# A minibinder for a bacterial DUF2293 domain-containing protein

The starting design is a helical minibinder of 92 residues that lays its second and third helices against the target, a bacterial DUF2293 domain-containing protein. All structures and outcomes here are computed, not measured.

Target sequence: MNRREAIESAVRILAPRIPRHEFEAVTDHALGSRGLHAASPETAAWLSLTAYIRHRLTDYDDLLNDGYDMESARFFVLDDMNGILEEWGSPRRVQAEDEPE

Starting design: MSEEEKKKLIDEVLEVLEKGKGKSKEELIEKAGKKLRKVKGKYSKKDIVEMFVLAFQMVKVLVDPDLSEEEKKEKLNELAKEFRKVVMRASQ

From binder helix 3, Ile48, Val49, Phe52, Val53 and Phe56 cover a patch formed by the target's Leu63, Tyr68, Glu71, Ser72, Phe75 and Phe76. On binder helix 2, Ile29 meets target Phe75 and Ala96. The binder's Lys25, Arg37, Lys40 and Lys45 form salt bridges with acidic target residues.

Each trial makes one change to the parent sequence, meaning the best design up to that point, and is judged against it.

## Trial 1: R37L

Arg37, on binder helix 2, lies against target Asp79 and forms a salt bridge with it. As far as predicted binding goes, R37L is beneficial, and it enters the parent sequence.

Leu37 touches target Phe75, and binder Lys40 takes over the bridge to Asp79, although binder Lys25 loses its bridge to target Glu71. The likely advantage is a new hydrophobic contact that still leaves Asp79 with a partner.

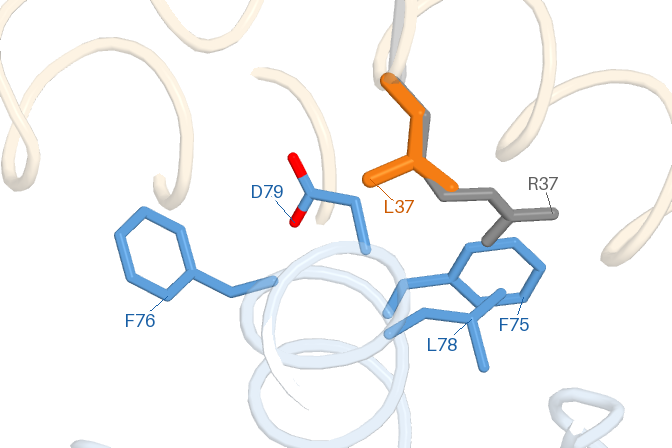
R37L, with the old binder laid onto the new pose, shows the old side chain in gray, the new one in orange and target Phe75, Phe76, Leu78 and Asp79 in blue. Each close-up shows one of several predicted models, with close polar atoms joined by dashes; the text counts only contacts that most of the models share.

## Trial 2: F56D

Phe56, on binder helix 3, rests against target Glu71, Ser72 and Phe75. Judged against the parent sequence, the F56D variant's predicted hold is far looser, and the change is dropped.

The variant cannot be placed reliably on the target. Aspartate probably costs the aromatic contact while bringing a negative charge close to target Glu71.

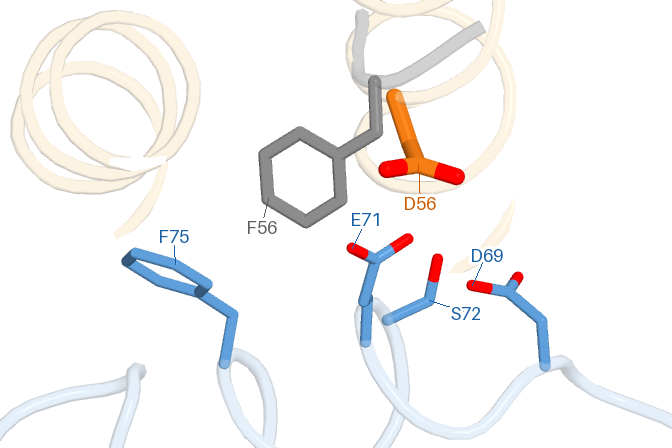
F56D is laid onto the earlier design's pose, beside target Glu71, Ser72 and Phe75.

## Trial 3: F56K

The same binder ring, beside target Glu71, Ser72 and Phe75, now becomes lysine. Should the binder carry F56K, its affinity is expected to fall, so Phe56 stays.

No dependable pose emerges. Lysine could in principle pair with target Glu71, but a complementary charge apparently cannot replace the ring's broad nonpolar surface.

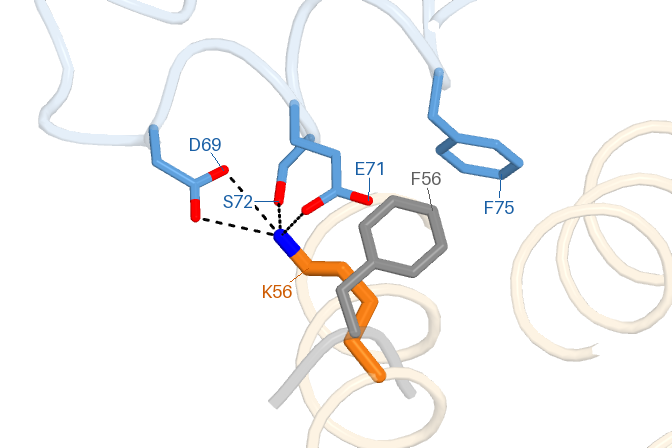
F56K is shown with target Glu71, Ser72 and Phe75.

## Trial 4: K40M

Lys40, on binder helix 2, bridges to target Asp79 and Asp80, lies along Phe76 and Asp79, and hydrogen-bonds to the Phe76 backbone. Swapped into the parent sequence, K40M severely impairs modelled binding and is discarded.

The variant's position on the target is uncertain. Methionine has a similar length but no charged amine, which suggests that lysine's polar interactions matter here.

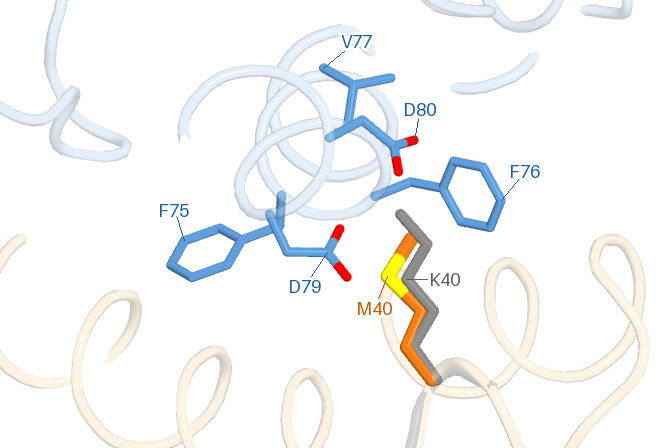
K40M is laid onto the earlier design's pose, near target Phe76, Asp79 and Asp80.

## Trial 5: I29F

In the parent sequence, Ile29 on helix 2 contacts target Glu71 and Phe75. Bearing I29F, the binder is predicted to bind less strongly, and isoleucine is retained.

There is no trustworthy pose to inspect. Both residues are hydrophobic, so the difficulty may be the ring's size or shape.

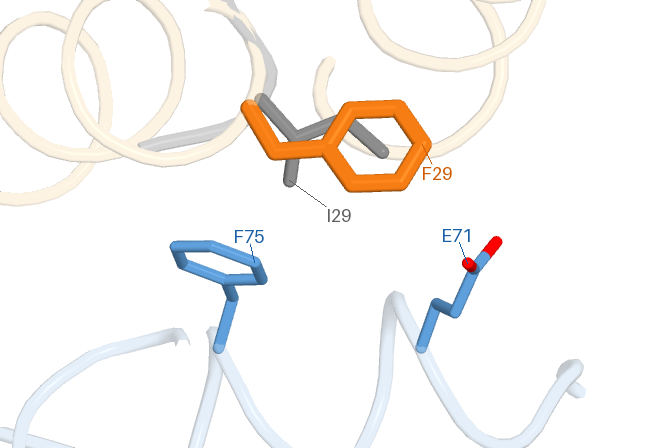
I29F appears beside target Glu71 and Phe75.

## Trial 6: K34W

Lys34, on binder helix 2, only grazes target Phe75. The binder bearing K34W is predicted to stick about as well as the parent sequence, which stays as it is.

Trp34 makes fuller contact with target Phe75. The contacts do not explain why this brings no gain.

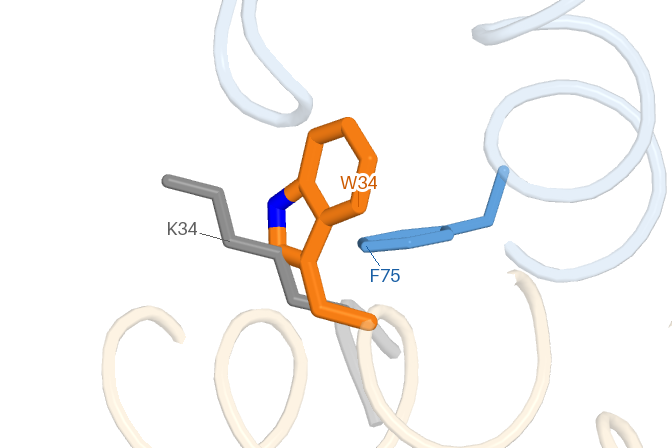
K34W is drawn with target Phe75.

## Trial 7: E30Q

Glu30, on binder helix 2, sits near the like charge of target Glu97. For predicted binding, E30Q is roughly neutral, and it is not kept.

Gln30 just brushes target Phe75 and Ala96. Removing the negative charge seems insufficient on its own.

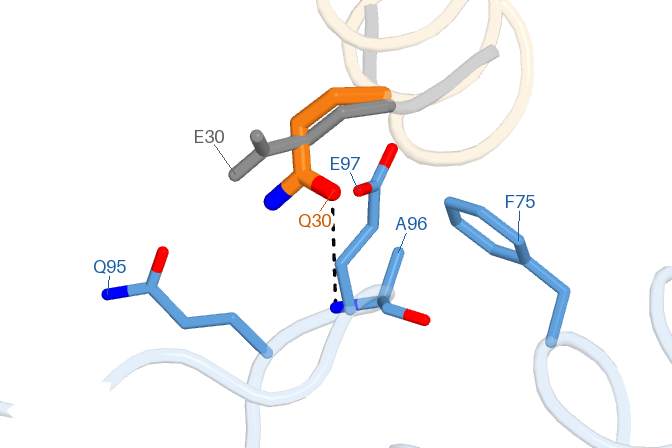
E30Q is shown with target Phe75, Ala96 and Glu97.

## Trial 8: E26Q

Glu26, a turn earlier on binder helix 2, touches target Glu97. The E26Q variant's computed hold is neither clearly firmer nor looser than that of the parent sequence, so Glu26 remains.

Gln26 keeps the contact, while binder Phe56 loses touch with target Glu71. The charge at position 26 appears to matter little.

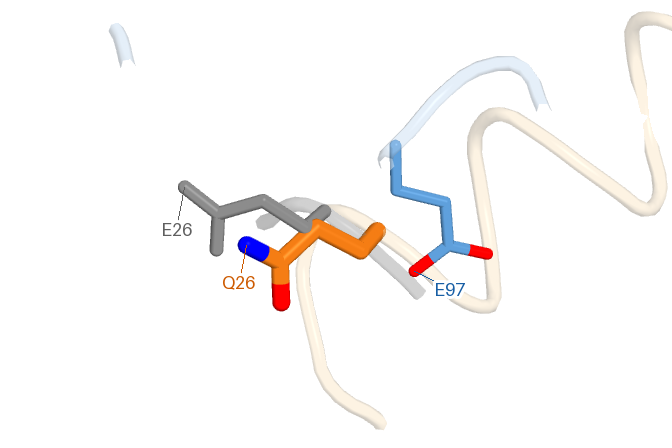
E26Q appears next to target Glu97.

## Trial 9: V49M

Val49, on binder helix 3, contacts target Tyr68 and Phe76. With V49M, predicted affinity rises sharply, and the change joins R37L in the parent sequence.

Met49 keeps both contacts and also reaches target Leu63 and Ser72. Its longer, flexible side chain probably fills this largely hydrophobic hollow more completely than valine can.

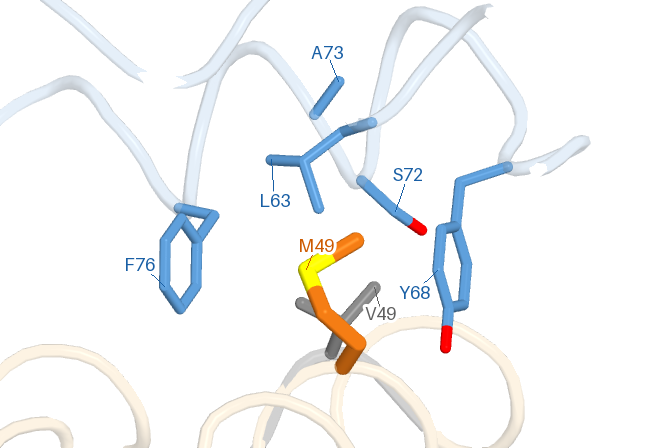
V49M is shown among target Leu63, Tyr68, Ser72 and Phe76.

## Trial 10: G33V

Gly33, on binder helix 2, makes only glancing contact with target Phe75. Introducing G33V greatly impairs predicted binding, and glycine stays.

The variant finds no reliable placement. Glycine's lack of a side chain may let the helix approach target Phe75 closely, leaving no room for a branched valine.

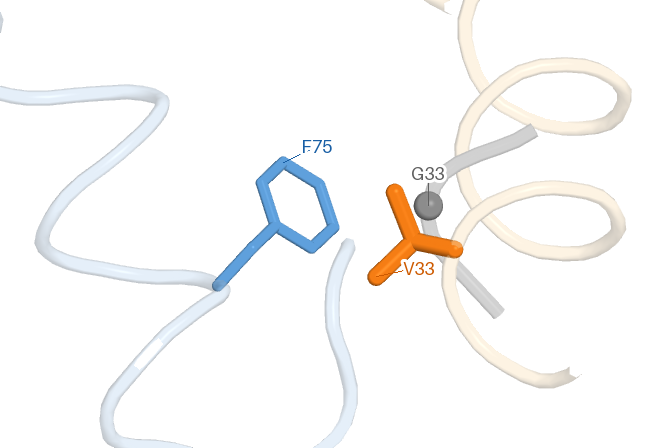
G33V is drawn beside target Phe75.

## Trial 11: F52W

Phe52, on binder helix 3, nestles against target Ser72, Phe75 and Phe76. Bearing F52W, the binder is predicted to bind far less strongly, and the change is rejected.

Trp52 touches the same residues, but contacts along binder helix 2 disappear: Ile29 with target Phe75, Glu30 with target Ala96, and the close packing of Lys40 against target Asp79. The larger ring may wedge that helix away.

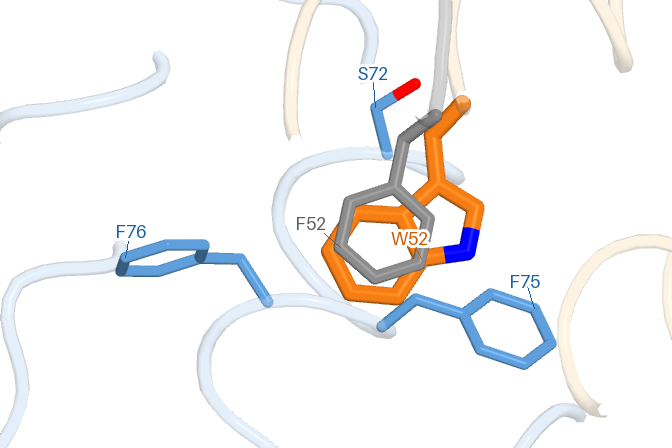
F52W is shown with target Ser72, Phe75 and Phe76.

## Trial 12: F52Y

This change adds a hydroxyl to binder Phe52, where it meets target Ser72, Phe75 and Phe76. The F52Y binder is expected to stick far worse than the parent sequence, so Phe52 is retained.

Tyr52 keeps those neighbours, but binder Leu37 loses contact with target Phe75. Together with F52W, this suggests a snug site that tolerates little extra bulk. Burying a polar hydroxyl may add to the cost.

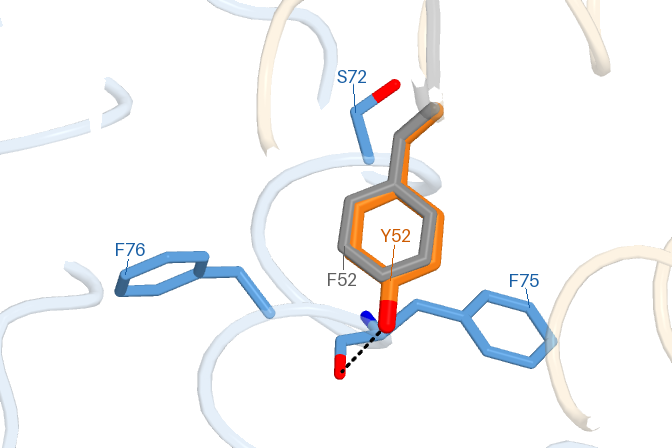
F52Y appears alongside target Ser72, Phe75 and Phe76.

## Trial 13: E30V

In the current parent sequence, Glu30 touches target Ala96 and remains close to the negative charge of target Glu97. For modelled binding, E30V is beneficial, and it is carried forward with R37L+V49M.

Val30 lies against both residues, and binder Lys34 gains a salt bridge to target Glu97. Glutamine also removes the charge but gives no gain in an earlier parent sequence, so valine's nonpolar contact and the new bridge probably contribute more than charge removal alone.

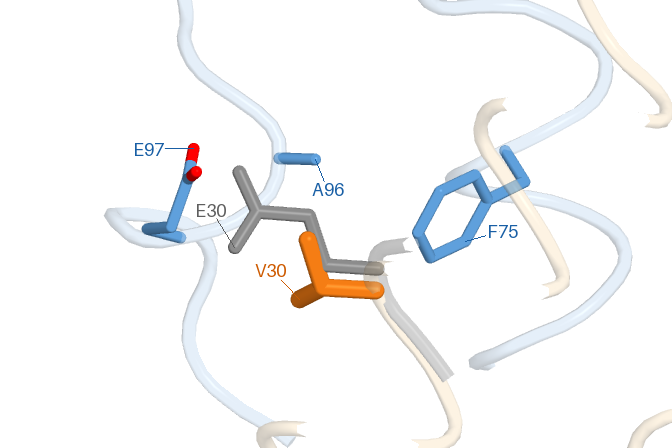
E30V is drawn with target Phe75, Ala96 and Glu97.

## Trial 14: K60Y

Lys60, on binder helix 3, has no persistent contact with the target. Against the parent sequence, the K60Y variant's predicted hold is about the same, and the change is set aside.

Tyr60 skims target Asp69 and Glu71, probably too lightly to matter.

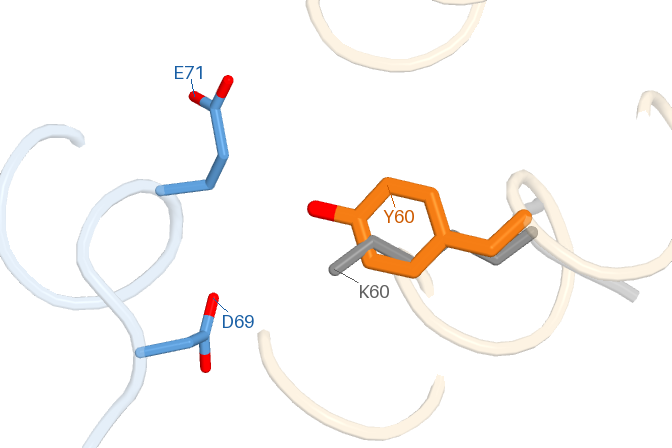
K60Y is shown near target Asp69 and Glu71.

## Trial 15: M49Y

Binder Met49 sits among target Leu63, Tyr68, Ser72 and Phe76. Should the binder carry M49Y, its affinity is predicted to fall steeply, so methionine stays.

No convincing pose is found. Although the site favors methionine over the smaller valine, it apparently cannot accommodate a wide, rigid ring with a polar tip.

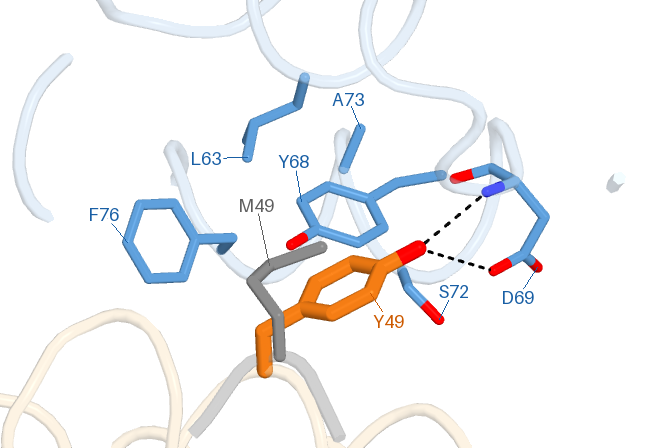
M49Y appears among target Leu63, Tyr68, Ser72 and Phe76.

## Trial 16: K40Y

Binder Lys40 still pairs with target Asp79 and Asp80 and hydrogen-bonds to the backbone of target Phe76. Swapped into the parent sequence, K40Y badly impairs computed binding and is dropped.

The bound arrangement is unresolved. As with methionine, the likely cause is loss of the positive charge facing the aspartates.

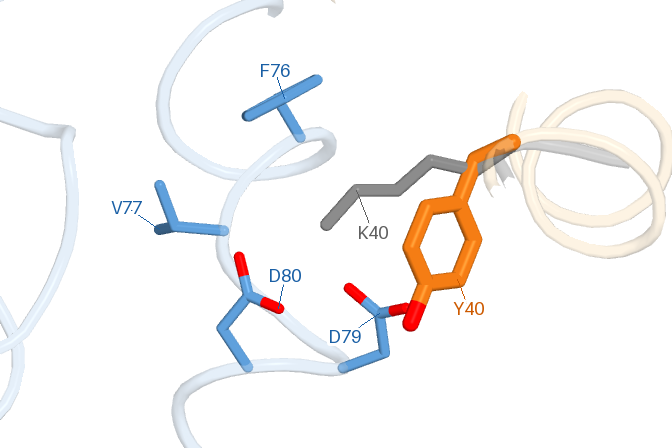
K40Y is laid onto the earlier design's pose, beside target Phe76, Asp79 and Asp80.

## Trial 17: K60T

Binder Lys60, which has no regular partner on the target, becomes the shorter threonine. Bearing K60T, the binder has essentially unchanged predicted strength, and Lys60 remains.

Thr60 forms no lasting contact either, consistent with a position at the edge of the interface.

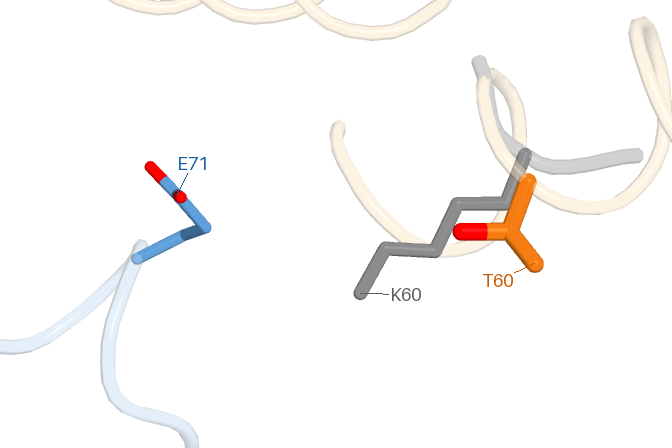
K60T is drawn with target Glu71.

## Trial 18: F56D

Aspartate again replaces binder Phe56, which contacts target Glu71, Ser72 and Phe75, this time in the R37L+V49M+E30V background. The variant is predicted to stick far worse than the parent sequence and is discarded.

Once more it has no reliable pose. The gains elsewhere do not seem to offset trading this ring for a negative charge.

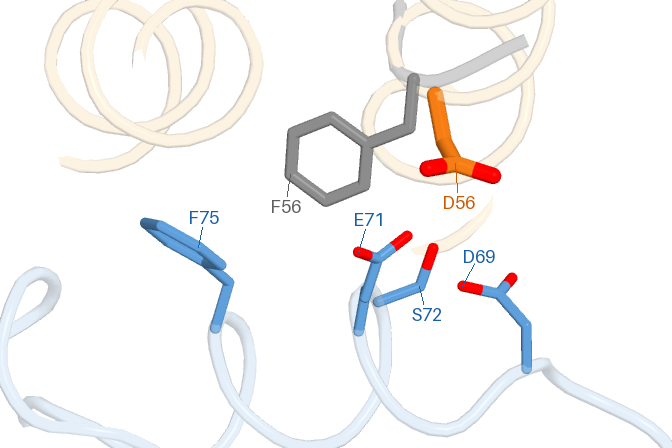
F56D is laid onto the earlier design's pose, with target Asp69, Glu71, Ser72 and Phe75.

## Trial 19: E26R

In this parent sequence, Glu26 on helix 2 makes no consistent contact with the target. As far as predicted binding goes, E26R is about neutral, and it is not adopted.

Arg26 reaches Glu101, at the end of the target chain, and forms a salt bridge. A bridge to an exposed and possibly mobile terminus may be worth little.

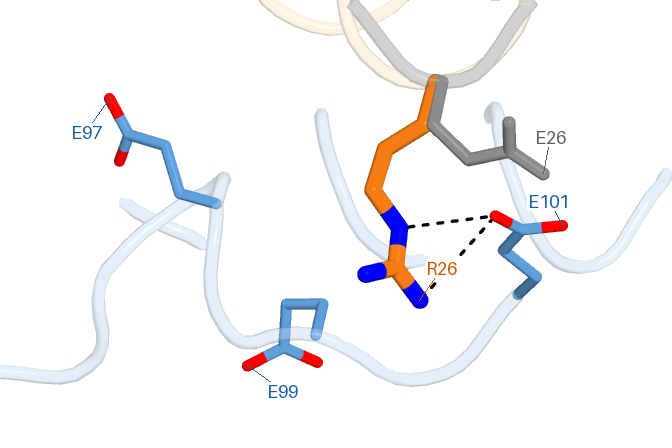
E26R is shown with target Glu97, Glu99 and Glu101.

## The final design: R37L+V49M+E30V

The best design overall carries R37L+V49M+E30V. It is predicted to bind far better than the starting design, and its interface is modelled with confidence.

Final sequence: MSEEEKKKLIDEVLEVLEKGKGKSKEELIVKAGKKLLKVKGKYSKKDIMEMFVLAFQMVKVLVDPDLSEEEKKEKLNELAKEFRKVVMRASQ

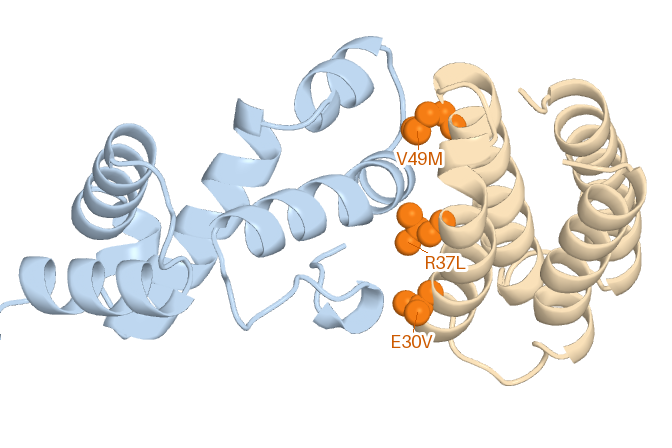
The whole final complex shows the target in pale blue and the binder in pale orange, with side chains that differ from the start as orange spheres.

## What this target wants from a binder

The predictions favor a closely fitted hydrophobic surface around target Phe75 and Phe76. On binder helix 3, that means phenylalanine at 52 and 56 and a flexible methionine at 49, reaching toward target Leu63 and Tyr68. Binder Ile48 and Val53 complete this face but are untested. On binder helix 2, the preferred residues are aliphatic ones, Ile29, Val30 and Leu37, with glycine at 33.

Positive charge is favored at binder position 40, where lysine engages target Asp79, Asp80 and the Phe76 backbone. Binder Lys45 and Lys34 also bridge to target Asp59 and Glu97 respectively, though no trial isolates the value of either bridge. Binder positions 26 and 60 are indifferent to the changes tried.

The predictions disfavor extra bulk at binder positions 29, 33 and 52, tyrosine at 49, either charge at 56, and uncharged replacements for Lys40.